Biochemist: The target is a DUF3168 domain-containing protein, and its partner is an 82-residue minibinder.

Target sequence: MTTPPSAFPDVEKLVVDVLKADPALAGVTVAAQAPAGFDGTQNAVLVNRRGGAWIGDLHVDKPLIEFEVYAPTKTAAHVLANAARRALLATLGKQLGAHVVSDAEEKDGPRWMPDYLYRGANRYLCVIQLSLNVF

Starting binder: DFGKKYPPEQRERKLQAAQLMLKLFQQLIAFARGKNKGKFDPNSVRGKPFLGASPEERKRLLAQYIKNEEYYKREIAALKAQ

Predicted complex (target, then binder):
Amino acid sequence: MTTPPSAFPDVEKLVVDVLKADPALAGVTVAAQAPAGFDGTQNAVLVNRRGGAWIGDLHVDKPLIEFEVYAPTKTAAHVLANAARRALLATLGKQLGAHVVSDAEEKDGPRWMPDYLYRGANRYLCVIQLSLNVF
Amino acid sequence: DFGKKYPPEQRERKLQAAQLMLKLFQQLIAFARGKNKGKFDPNSVRGKPFLGASPEERKRLLAQYIKNEEYYKREIAALKAQ
């Protein structure tokens, strides 16, 4: 039986940092929660961990990363969603902080889902599962 | 899933990731067996769990490191066969 880590990696922060550094997302708000004054009309990528599991035999955390992508138009939101998707999938074989990304799997491609909390704002949802080594 | 096939670019990235993981677990195994002559930092995030473990837990950790070595060897072989 493997002893789980005392805490899972702060994968939301790690992913936000990676996406902020990507040139394709320059000037885009990337955060783990909606910033003050957010009304869904801004170019934004909001990152949330949707759970995931610890795989003790492999010392791996497998977070499901959901990101919500907003923009002033549906077309712009789709472009940003694909950019965020590409940036996150590209972490395979690299490190997020001290954690090697040993796998990256698209679980749900960019899905159109207007956000009724923001008057039907243009939003795409995407889910990618990462495998992070946790020693 | 060692049977899953990947597009060439994704396969190459997975191979690189698996090779890195294999190297890291081989270093951990060598450390756990007392064979690390300063090539591995035992106080790093990778070494601390073993250093802080009881003798019984160290045996369990070594067994897990060996399982990981075997896993990544198999993954590398499967990816190269595609």

Where is the site?

Structural biologist: It spans target strand residues V100 to E105, the nearby L92, the chain end from N133 to F135, and a patch around L58. All structures and outcomes here are computed, so the rankings reflect predictions rather than measured affinities. Each step is compared with the baseline, the best design so far.

Biochemist: What happens with K14N/F25A in the binder?

Structural biologist: K14 forms a salt bridge with target D103 and touches target L92, while F25 rests against target F135. The pair ranks far worse, and the binder cannot be placed reliably. Losing both a charge pair and an aromatic contact may be responsible, but their effects cannot be separated.

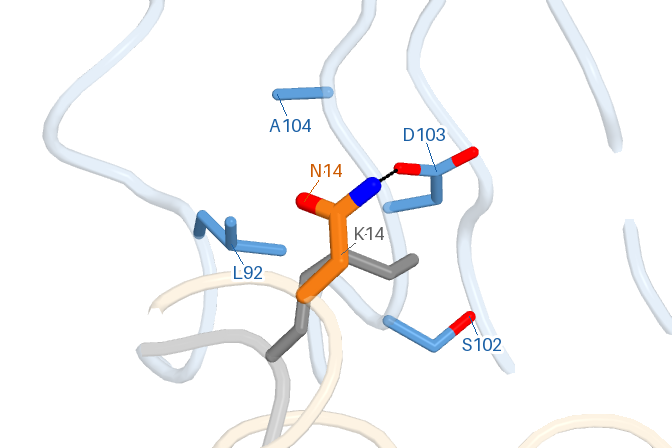
K14N beside target L92 and D103, with the old side chain gray, the new one orange and target residues blue. In every panel, a dashed line is a polar contact in that particular model; the discussion ignores those that don't recur across predictions.

Biochemist: And A17R/N68S?

Structural biologist: A17 lies against target S102; N68 touches target L58 and hydrogen-bonds to the backbone of target D57. Predicted affinity decreases sharply, leaving no trustworthy binding arrangement. Arginine may be too large for alanine's place, although serine could also contribute.

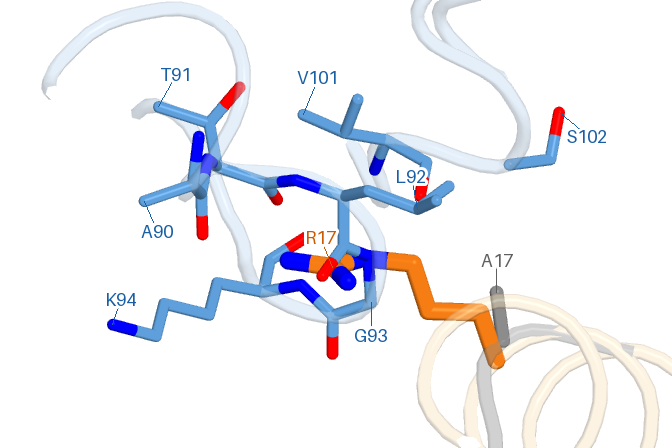
A17R near target L92, G93 and S102, with the variant laid onto the earlier pose.

Biochemist: What about Q10R?

Structural biologist: Q10, in the first helix, only grazes target L92 and A104. This replacement ranks better and joins the baseline. On the target, arginine makes a salt bridge with D103, a hydrogen bond to the A104 backbone and contact with E105. A long, positive side chain probably suits this acidic strand.

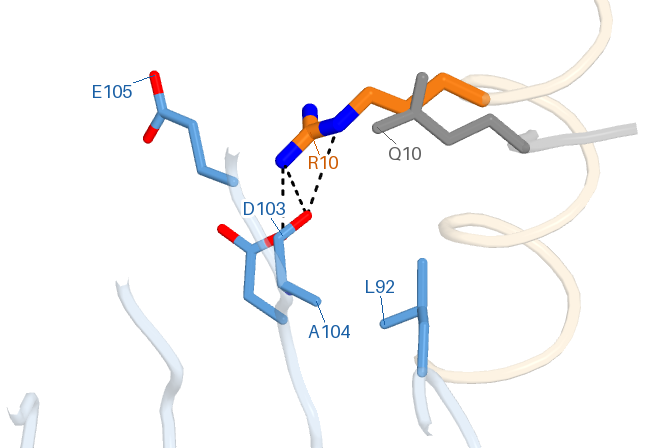
Q10R with target L92, D103, A104 and E105.

Biochemist: How does L24K/R46Q fare?

Structural biologist: L24 brushes target V100, and loop residue R46 hydrogen-bonds to target Q95 while leaning on target F135. The modelled interface deteriorates. K24 meets target V100, and Q46 touches target F135 and bonds to its backbone, but binder L28 loses that residue. Placing lysine's charge beside a nonpolar surface may be costly, though neither replacement is tested alone.

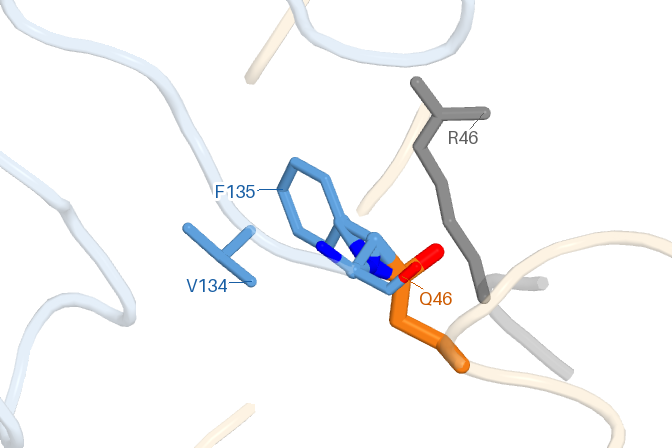
R46Q near target V134 and F135, with the old binder laid onto the new pose.

Biochemist: What does F25V do?

Structural biologist: In the baseline, F25 contacts target N133 and F135. The ranking is essentially unchanged, so phenylalanine stays. Valine still reaches target F135, suggesting that a smaller nonpolar group can supply that contact.

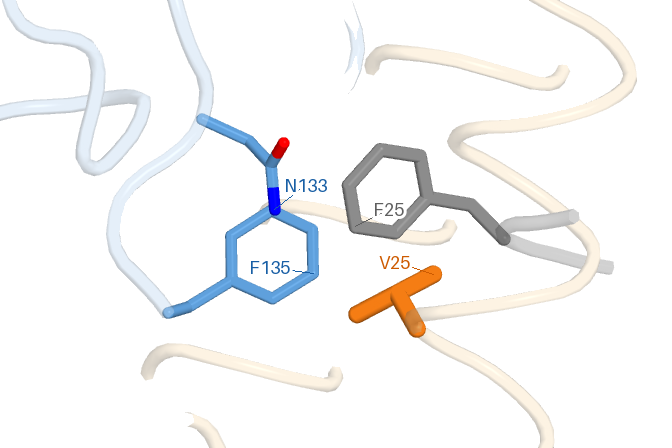
F25V beside target N133 and F135.

Biochemist: And R10V?

Structural biologist: R10 engages target D103, A104 and E105. With valine, the design ranks worse. V10 merely skims target L92, and binder K4 loses its salt bridge to target E105. Valine presumably lacks the reach and polarity for this strand.

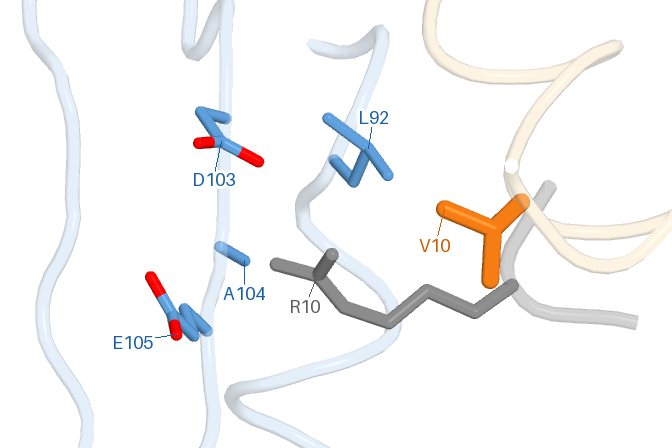
R10V with target L92, D103, A104 and E105.

Biochemist: What comes of N68V/Y71G, in the third helix?

Structural biologist: Both original residues touch target L58, and N68 also hydrogen-bonds to its backbone and to target N133. Predicted affinity holds about level, and the baseline stands. V68 hardly reaches the target and G71 has no stable contact. The binder shifts, and new contacts from its first helix to target A90, V100 and S102 may compensate.

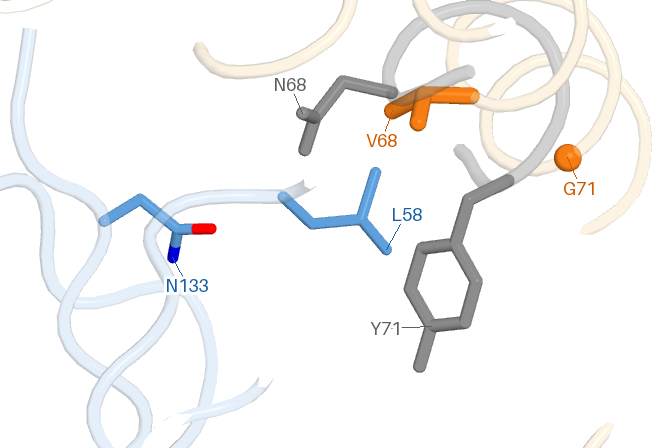
N68V/Y71G near target L58 and N133.

Biochemist: How about A17E?

Structural biologist: A17 now sits against target L92. The variant ranks far worse, with no dependable pose to inspect. Together with the step containing A17R, this suggests a tight spot that rejects long, charged side chains of either sign.

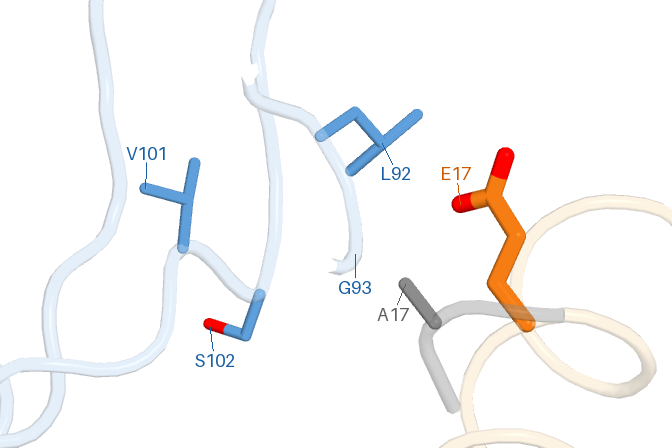
A17E among target L92, G93, V101 and S102.

Biochemist: What happens with K14R?

Structural biologist: K14 pairs with the negative charge of target D103. Predicted affinity decreases. Arginine keeps that salt bridge and touches target L92, so its own contacts do not explain the result. Elsewhere, binder R13 approaches target K94, which might introduce repulsion.

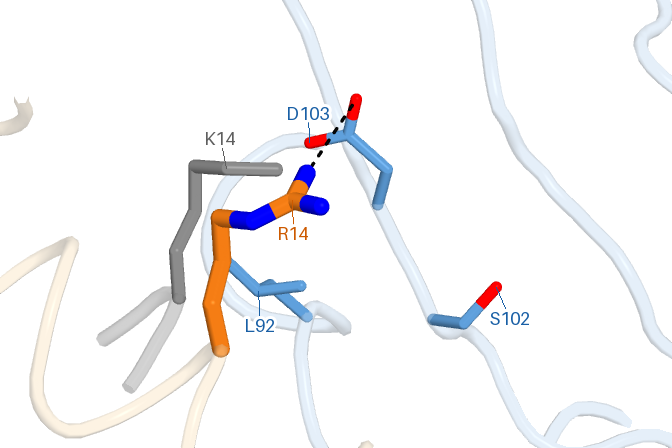
K14R with target L92, S102 and D103.

Biochemist: And F25Y?

Structural biologist: The F25 ring lies against target N133 and F135. The modelled interface improves, so the baseline now carries Q10R/F25Y. Tyrosine preserves the contact with target F135 and hydrogen-bonds to target N133, while binder Q64 gains a bond to the backbone of target V134. The likely advantage is a hydroxyl that finds a polar partner without sacrificing ring packing.

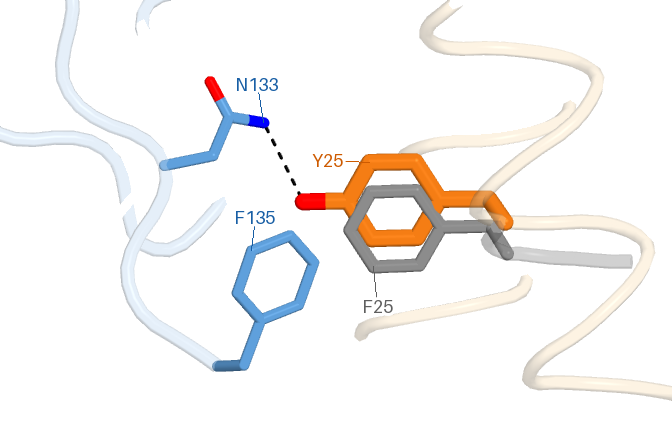
F25Y beside target N133 and F135.

Biochemist: What does V45A do in the loop?

Structural biologist: V45 touches target A98. The variant ranks about the same and is not carried forward. Alanine maintains the contact, so valine's extra bulk appears dispensable.

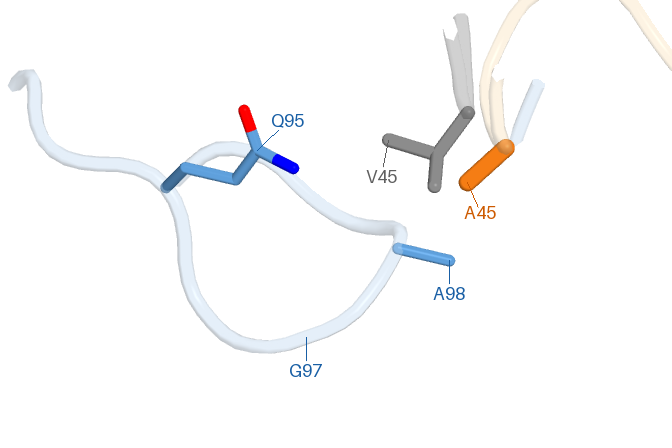
V45A near target Q95, G97 and A98.

Biochemist: And next door, R46D?

Structural biologist: R46 hydrogen-bonds to target Q95 and lies along target V100 and F135. The modelled interface deteriorates severely. Aspartate scarcely reaches target F135, the binder shifts, and Y25 loses its bond to target N133. A short, negative side chain probably cannot cover the nonpolar surface that arginine's long stem does.

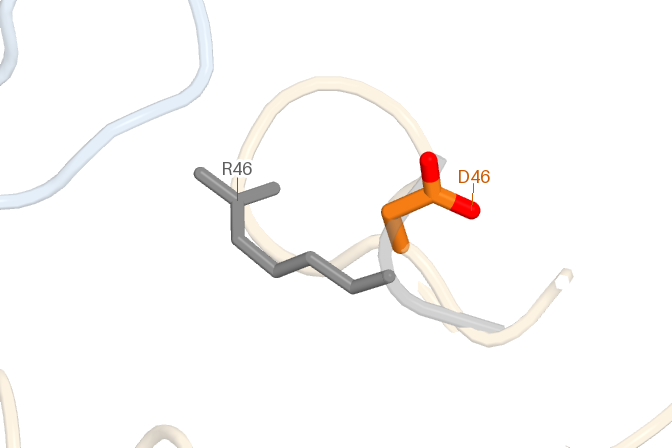
R46D, with the old binder laid onto the new pose.

Biochemist: How does Y25I compare?

Structural biologist: Y25 bonds to target N133 and rests on target F135. Isoleucine ranks worse. It retains the nonpolar contact but cannot make the hydrogen bond, and in the shifted pose binder K4 loses its salt bridge. The missing hydroxyl is a plausible cause, consistent with tyrosine's advantage over phenylalanine.

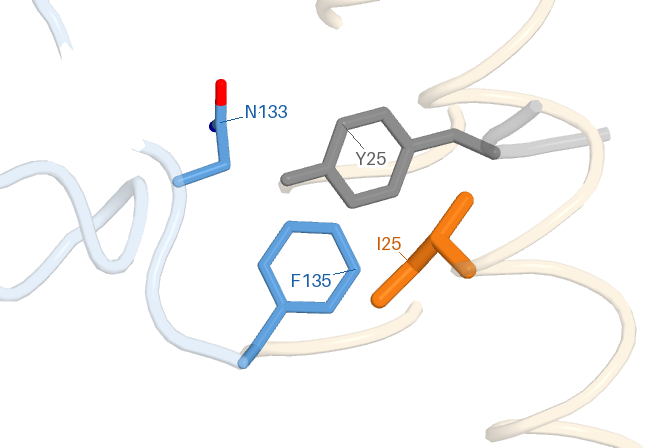
Y25I beside target N133 and F135.

Biochemist: What about L28K?

Structural biologist: L28 sits against target F135. Predicted affinity decreases greatly. Lysine makes only glancing contact with that ring, and contacts rearrange along the binder's first helix. This position seems to need a nonpolar side chain, perhaps because a charge is costly to withdraw from water.

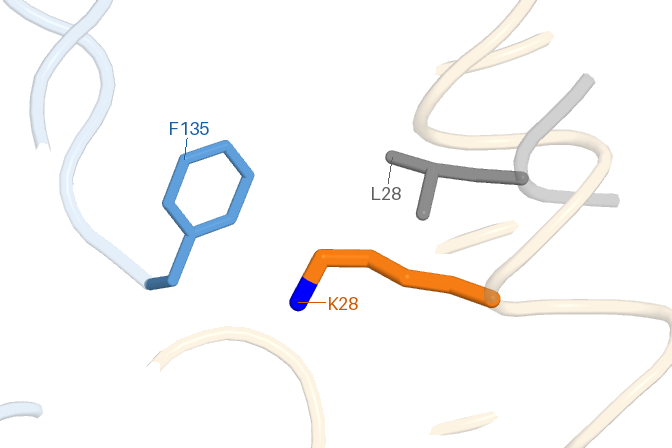
L28K beside target F135.

Biochemist: And the combination Y25I/V45A?

Structural biologist: Y25 engages target N133 and F135, and V45 meets target A98. Together the replacements rank worse. The pose moves, with I25 still on target F135 but A45 lacking any lasting contact. Since Y25I alone ranks worse and V45A alone is neutral, losing tyrosine is the likelier cause.

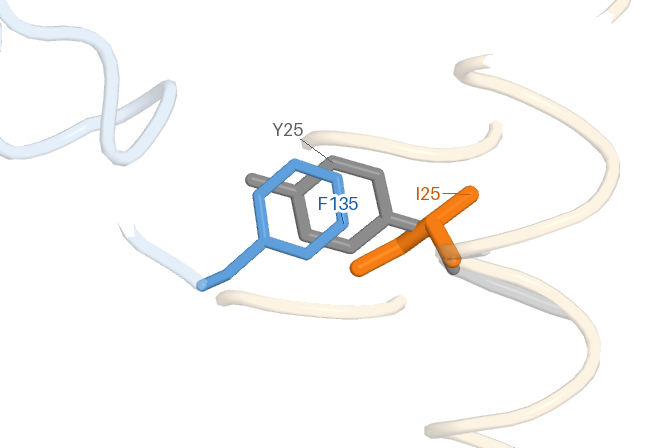
Y25I near target F135, with the old binder laid onto the new pose.

Biochemist: What happens with R10H/R46F?

Structural biologist: R10 now forms salt bridges with target D103 and E105; R46 bonds to target Q95 and touches target V100 and F135. Predicted affinity increases, and both replacements enter the baseline. H10 hydrogen-bonds to target D103 and touches target E105, while F46 lies against target Q95, V100 and F135. Phenylalanine may suit that largely nonpolar patch while histidine preserves a polar link, but neither can be credited alone.

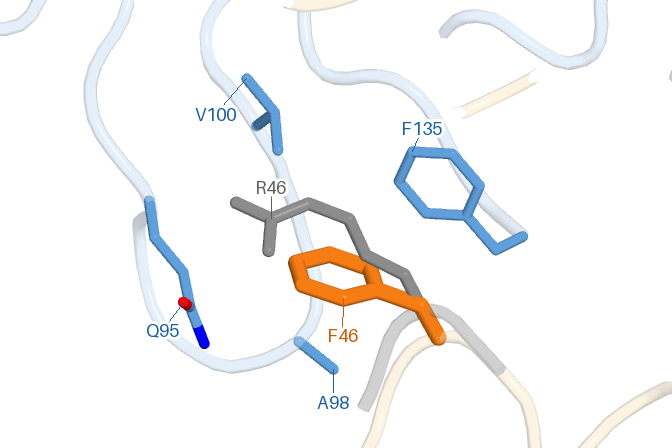
R46F with target Q95, A98, V100 and F135.

Biochemist: Which design ranks highest overall?

Structural biologist: The one carrying Q10H/F25Y/R46F relative to the start. It ranks far better than the starting binder, and its interface is predicted with confidence.

Final binder: DFGKKYPPEHRERKLQAAQLMLKLYQQLIAFARGKNKGKFDPNSVFGKPFLGASPEERKRLLAQYIKNEEYYKREIAALKAQ

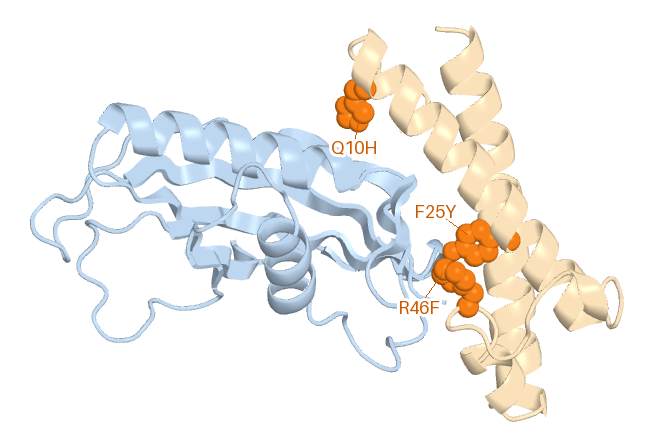
The whole final complex, with the target pale blue, the binder pale orange and side chains that differ from the start as orange spheres.

Biochemist: So what does this target want from a binder?

Structural biologist: The predictions favor nonpolar packing around target V100 and F135, supplied by binder M21, L24, Y25, L28, F46 and P49. Tyrosine is preferred at binder position 25, where it also bonds to target N133, and position 46 appears to need the reach of phenylalanine or arginine. Facing the target's acidic D103 and E105, they favor histidine or arginine at binder position 10 and lysine at 14, with K4 adding a salt bridge. Binder position 17 is best kept small, while 45, 68 and 71 look more tolerant.

They disfavor long, charged side chains at binder position 17, lysine at 28 and aspartate at 46, and, less strongly, valine at 10, arginine at 14 and isoleucine in place of Y25.